# Changing an antibody side chain by side chain against a bAvd-like domain

A phenylalanine near the end of the target's last helix sits at the heart of this binding site, with several antibody side chains gathered around its ring. The target is a bAvd-like domain-containing protein from Bacteria candidate phyla, and the binder is an antibody Fv, a pair of heavy and light variable domains.

The target sequence, which may be one domain of the protein: MNNLDIPILQKTYELCKLFHQYSEKFPKKDRFTIGQRCENHILILLESVIYASKSAKDNKARLLFEISVKLDTLKILIRLLKEVKTIDLKQYAHLEECVFEIGKMLGGWIKFVH

The starting antibody: VH: EVQLVQSGAEVKKPGSSVKVSCKASGGSLLDFILSWVRQAPGQGLEWMGGIIPAFDDTNYAQKFQGRVTITADESTSTAYMELSSLRSEDTAVYYCARAPDDDPGFLDSWGQGTLVTVSS VL: NFMLTQPHSVSESPGKTVTISCTRSSGSIGDYNVYWYQQRPGSAPTTVIYRNTNRFSGVPDRFSGSIDSSSNSASLTISGLKTEDEADYYCQSDGDSETRIVFGGGTKLTVL

This is the structural model for those sequences.
């Protein structure tokens, strides 16, 4: 898995793994509604990062902007899970830390290709 | 601590090409961004371009677009800058410099420089 | 495109304070990061200040960076000048679209 040696992909993969572990303990009402939607969104984020990494230069800036929108949406979904108490403050902090680190690396990538 | 070691000085004729290498040690090439900066004798620093080796994404200054090619080989931890159609005004010291992957402008480590002399 | 303008040279006596300016020709300097590099003759540049005001590892406290939005400029201030501070100093900031990194023209600091 050479892609997992790449920092942004490694952190996104860690986010996928962390969220999946938390989702195993969600109440049934949350797991198959907002929980499932959030997990699907994180998987789409991972796919989008991989897709952008393999895309031609002339598409790169647009694809990275789309990823930044997905990341912003994810921040909102994670906050929703905390506010409806599907996750606790410790879980929220861990997920937000991963999202923040992904955001920093994405910002550097956007700046580079701009 | 990442260290950048560049290839030795070169003397070239006008119209030819030069390829300068930059070997990184003490870290993975996949973890950072590399830039190439040149300095003509008695002149200031001039950014030529850079690469994110992890994604093979390159960006070149407009002045060098079409003449410069920057590549990286992860297996040897070595980046390369090739400048074609050399002229006398390309005589300069060429530096590679490293930036963290979250701040491409932060050149926090520099190679020792490679003098390229273009003699007519 | 934009330019970063520095004085060509500055000089001052040991123990005194010098300020090297770096003026951005277009775009607000506060919207971008500014970096400062020191270069001694025959040597590669070394980093002094990153992200406007942060000292790089090992850089003495007498070096400081600042931004002045009203003059659209950055400054490197060196207090308690020492003879070892004699060098060329370059500012650097983010470029527009196709010019990613832009350096100022450089300032030769002489310590008399």

Numbering runs sequentially along each chain, not by an antibody scheme. Antibody residues are marked heavy or light, and the rest belong to the target. That central phenylalanine is Phe112, and the site also includes Trp109, Ile6 and several lysines.

All structures and binding changes here are computational predictions, not measurements. Each mutant is built from and compared with the working design, the best one so far.

## Heavy Thr58Asp

Heavy Thr58, in the CDR-H2 loop, hydrogen-bonds through its backbone to target Lys57. With aspartate there, predicted affinity falls. The mutant has no reliable pose, so contacts cannot explain why an acid near a lysine fails to help. Threonine stays.

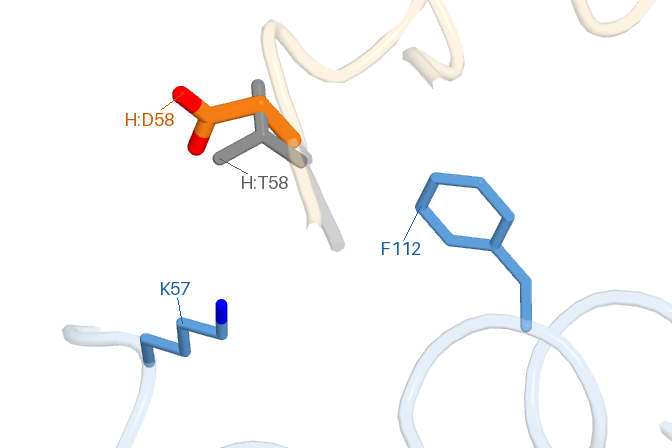
Heavy Thr58Asp near Lys57 and Phe112, with the old side chain gray, the new one orange and target residues blue. Here and below, any dashes link polar atoms that lie close in one sampled model; only those that persist from model to model count as bonds in the text.

## Light Tyr35Arg

Light Tyr35, in CDR-L1, only grazes target Lys111. The arginine mutant is predicted to bind more weakly and is set aside. Its placement is uncertain, though a new positive charge near the lysine could be repelled.

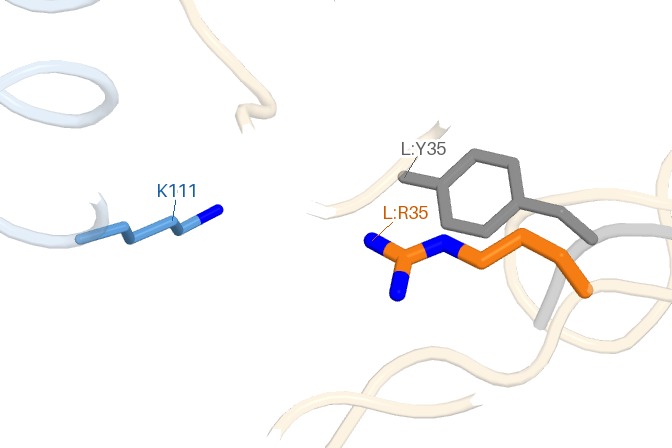
Light Tyr35Arg beside target Lys111.

## Light Arg100Lys

In CDR-L3, light Arg100 rests against target Lys111 and hydrogen-bonds to its backbone, bringing two positive charges close together. Lysine is predicted to boost binding, and the mutant becomes the working design.

Light Lys100 bonds to the backbone of target His114 instead. The charge is unchanged, so the benefit may come from positioning it more comfortably relative to Lys111.

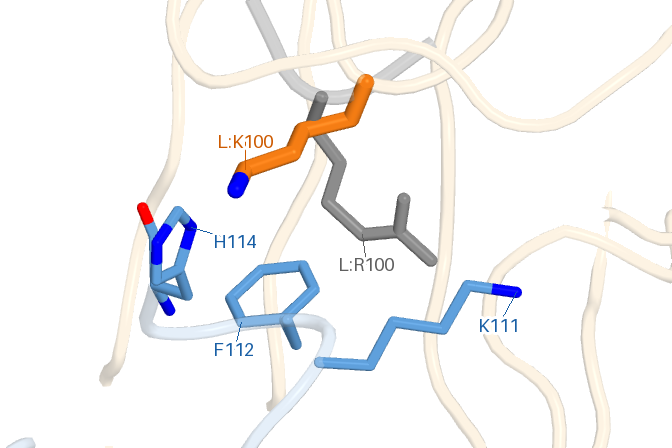
Light Arg100Lys with target Lys111, Phe112 and His114.

## Heavy Asp57Gln and light Asp94Pro

Heavy Asp57, in CDR-H2, forms a salt bridge with target Lys60, hydrogen-bonds to Trp109 and touches Phe112. Light Asp94, in CDR-L3, lies against Lys111 in another salt bridge. Replacing both brings a large predicted loss, and neither change is kept.

No dependable pose emerges. Removing both charge pairs is a plausible cause, and proline may also distort its loop, but the effects cannot be separated.

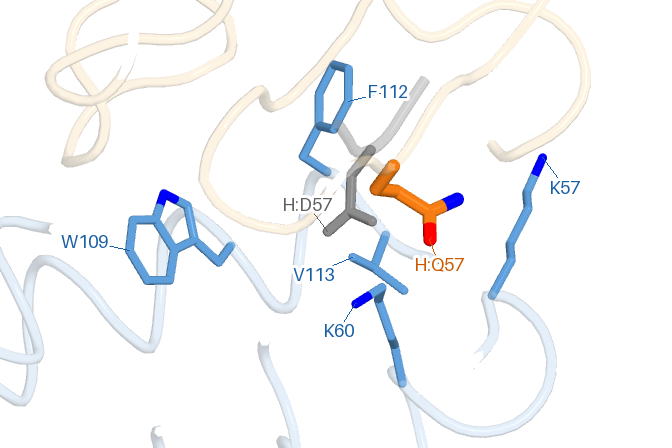
Heavy Asp57Gln among target Lys57, Lys60, Trp109 and Phe112.

## Heavy Asp101Leu

Heavy Asp101, in CDR-H3, sits against target Met105. Leucine leaves predicted affinity about the same, so the working design stands.

The leucine only brushes Met105, Gly108 and Trp109. Elsewhere, heavy Asp57 settles against Lys60, while heavy Asp103 loses its salt bridge to Lys111. Small gains and losses may cancel.

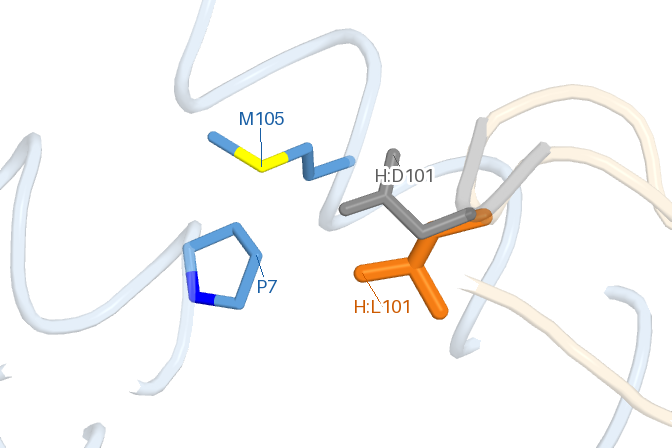
Heavy Asp101Leu near target Pro7 and Met105.

## Heavy Phe55Asn and heavy Pro104Asn

Heavy Phe55, in CDR-H2, nestles among target Ile6, Ser53 and Trp109, while heavy Pro104, in CDR-H3, covers Gly108, Lys111 and Phe112. With asparagine at both positions, the antibody is predicted to bind far more weakly, and the pair is dropped.

The mutant cannot be placed with confidence. Polar amides are probably poor substitutes for rings on this largely nonpolar surface, though either change could dominate.

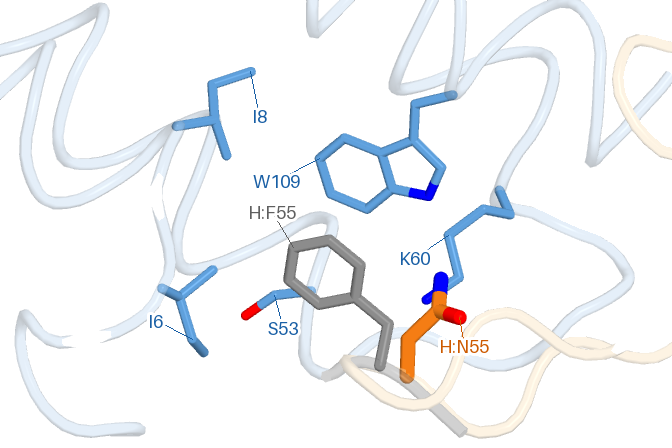
Heavy Phe55Asn, overlaid on the working design's pose, with target Ile6, Ile8, Ser53 and Trp109.

## Heavy Gly50Leu and heavy Ala54Val

Both changes enlarge small CDR-H2 residues: heavy Gly50 skims target Phe112, and heavy Ala54 contacts Ile6. Predicted affinity falls sharply, so the small residues remain. Crowding at either position is a reasonable guess, but there is no trustworthy pose to check it against.

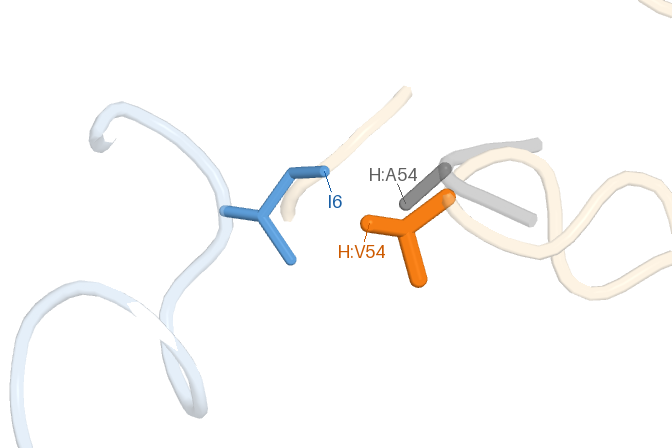
Heavy Ala54Val, overlaid on the working design's pose, beside target Ile6.

## Heavy Asp101Leu and heavy Gly105Val

This mutant pairs two CDR-H3 changes. Heavy Asp101 touches target Met105, while heavy Gly105 has no consistent target contact. The result is a large predicted gain, and both changes join the working design.

Heavy Leu101 now lies against Pro7 and Met105, and heavy Val105 against Lys111. Light Lys100 gains a hydrogen bond to the Lys111 backbone, although heavy Asp103 loses its salt bridge and heavy Asp57 its contact with Phe112.

Since the leucine alone makes little difference, the valine appears decisive, either by itself or in partnership. It may stiffen the loop and seat the leucine, while using the lysine's hydrocarbon stem as a packing surface.

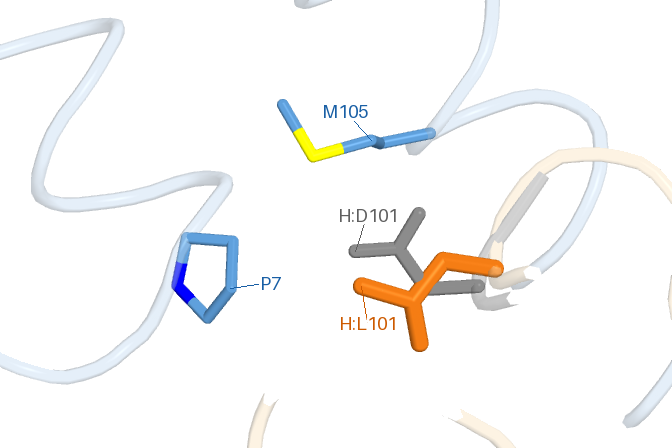
Heavy Asp101Leu in the double mutant, with target Pro7 and Met105.

## Heavy Phe55Val

In the working design, heavy Phe55 touches target Ile6, Ile8, Ser53 and Trp109. Valine is predicted to diminish binding greatly and is not adopted.

It reaches only Ile8 and Trp109, and the pose shifts. New contacts form, including a backbone hydrogen bond between heavy Ala54 and Ile8, but packing is lost between heavy Ala54 and Ile6, heavy Leu101 and Pro7, and heavy Asp102 and Lys104. Valine seems too small to anchor the original arrangement.

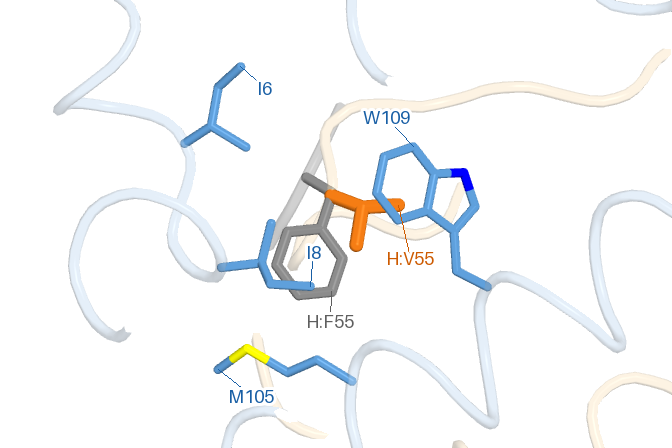
Heavy Phe55Val, with the working design overlaid on the mutant's pose, near target Ile6, Ile8, Met105 and Trp109.

## Heavy Asp102Phe

Heavy Asp102, in CDR-H3, lies along target Lys104 and forms a salt bridge with it. Phenylalanine gives a predicted loss, so aspartate stays. The ring still touches the lysine, but a bulky hydrophobic group may suit this charged spot less well than a polar one.

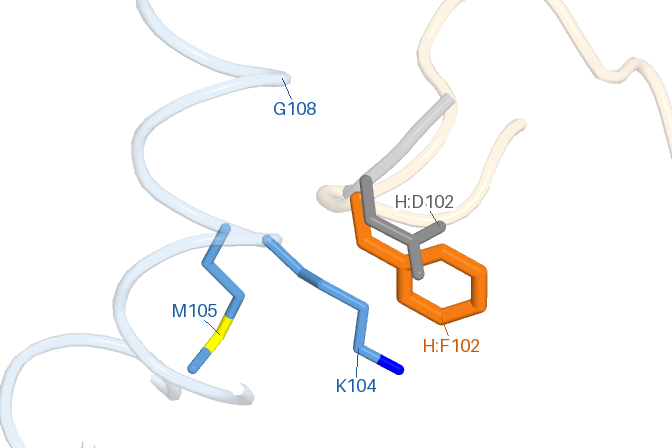
Heavy Asp102Phe with target Lys104, Met105 and Gly108.

## Heavy Ile51Asp

Heavy Ile51, in CDR-H2, makes only glancing contact with target Phe112. The aspartate mutant is predicted to bind more weakly and is discarded. It keeps the same faint touch, so contacts do not explain the result. Perhaps isoleucine supports the loop from within.

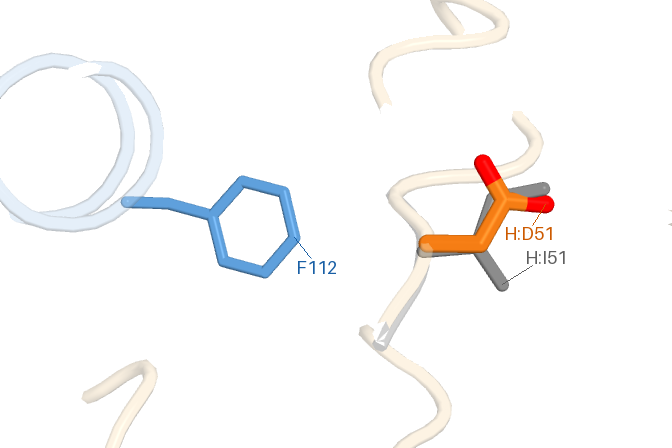
Heavy Ile51Asp near target Phe112.

## Heavy Asp31Trp and heavy Asp57Trp

Heavy Asp31, in CDR-H1, just reaches target Pro7, while heavy Asp57 holds its salt bridge to Lys60 and hydrogen bond to Trp109. With two tryptophans, predicted affinity falls steeply, and neither is carried forward.

Heavy Trp31 spreads over Asp5, Ile6 and Pro7 and bonds to the Asp5 backbone. Heavy Trp57 meets Lys57, Lys60 and Val113. The added contact may not repay the lost polar bonds of heavy Asp57, although either change could be responsible.

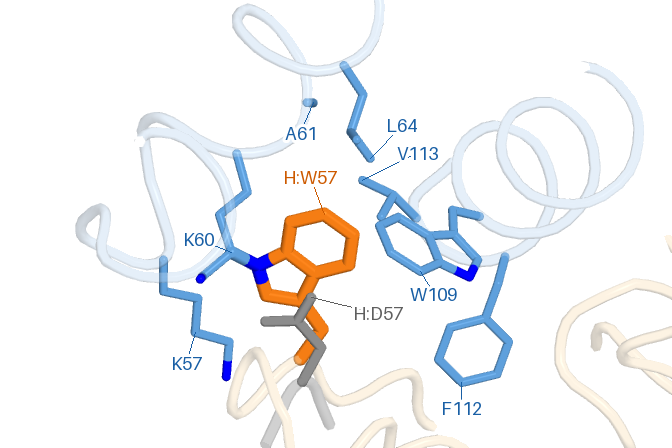
Heavy Asp57Trp among target Lys57, Lys60, Trp109 and Val113.

## Heavy Phe55Trp

Here a larger aromatic replaces heavy Phe55 against target Ile6, Ile8, Ser53 and Trp109. The change is predicted to diminish binding, and phenylalanine remains.

Tryptophan touches the same residues, and heavy Asp57 regains contact with Phe112, so the contacts offer no clear cause. Taken with valine, the result suggests a niche that fits phenylalanine's size and shape.

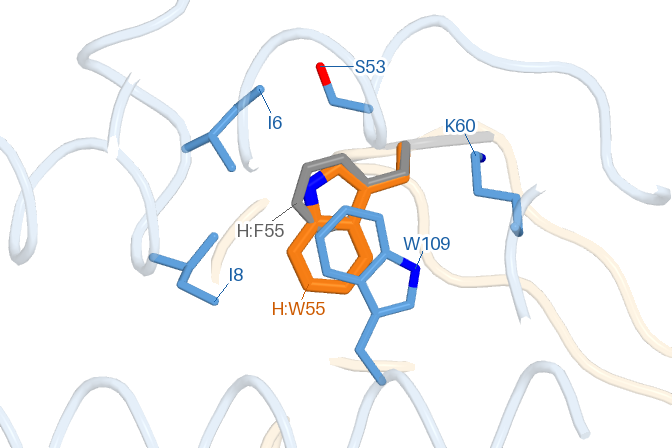
Heavy Phe55Trp with target Ile6, Ile8, Ser53 and Trp109.

## Heavy Ile52Tyr

Heavy Ile52, in CDR-H2, leans on target Trp109 and Phe112. The tyrosine mutant is predicted to bind more tightly and becomes the working design.

Tyrosine keeps both partners, and heavy Asp57 again touches Phe112. A broad aromatic ring probably complements the two target rings better than a branched aliphatic chain does.

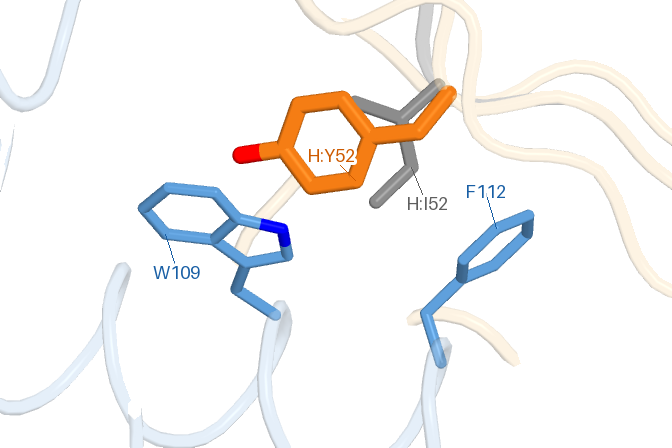
Heavy Ile52Tyr beside target Trp109 and Phe112.

## Heavy Asp102Gln

Glutamine removes the charge that heavy Asp102 pairs with target Lys104. Predicted affinity is essentially unchanged, and the working design keeps aspartate.

Heavy Gln102 still rests on the lysine, without a salt bridge. The bridge thus looks dispensable, and the earlier predicted loss with phenylalanine more likely reflects bulk or lack of polarity.

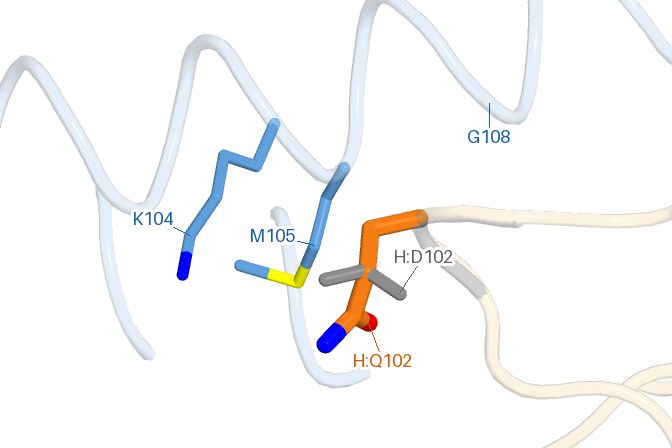
Heavy Asp102Gln with target Lys104, Met105 and Gly108.

## What this target wants

The best design overall carries light Arg100Lys with heavy Ile52Tyr, Asp101Leu and Gly105Val, and is predicted to bind far more tightly than the start, with a confidently modelled interface.

Its sequence: VH: EVQLVQSGAEVKKPGSSVKVSCKASGGSLLDFILSWVRQAPGQGLEWMGGIYPAFDDTNYAQKFQGRVTITADESTSTAYMELSSLRSEDTAVYYCARAPLDDPVFLDSWGQGTLVTVSS VL: NFMLTQPHSVSESPGKTVTISCTRSSGSIGDYNVYWYQQRPGSAPTTVIYRNTNRFSGVPDRFSGSIDSSSNSASLTISGLKTEDEADYYCQSDGDSETKIVFGGGTKLTVL

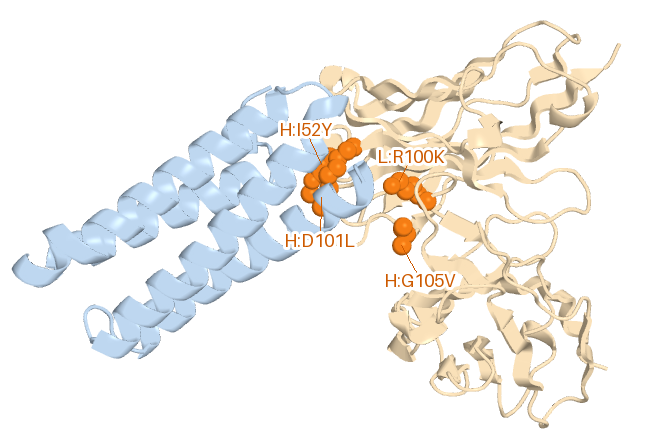
The whole final complex, with the target pale blue, the antibody pale orange and side chains that differ from the start as orange spheres.

The predictions favor a closely fitted, largely nonpolar center. Tyrosine at heavy 52 meets target Trp109 and Phe112, and phenylalanine at heavy 55 fills the niche by Ile6 and Ile8. Heavy Ile33 and heavy Pro104 also flank Phe112. In CDR-H3, heavy Leu101 and heavy Val105 together extend aliphatic packing across Pro7, Met105 and Lys111.

Around that center, they favor polar partners. Heavy Asp57 and light Asp94 pair with Lys60 and Lys111, though neither is tested alone. Lysine is preferred to arginine at light 100, and either aspartate or glutamine serves at heavy 102.

The predictions argue against shrinking or enlarging heavy Phe55, putting phenylalanine at heavy 102, or adding charge through aspartate at heavy 51 or 58 or arginine at light 35. They also disfavor enlarging heavy Gly50 and Ala54 together, or placing tryptophans at both heavy 31 and 57. On this surface, fit appears to matter more than sheer contact.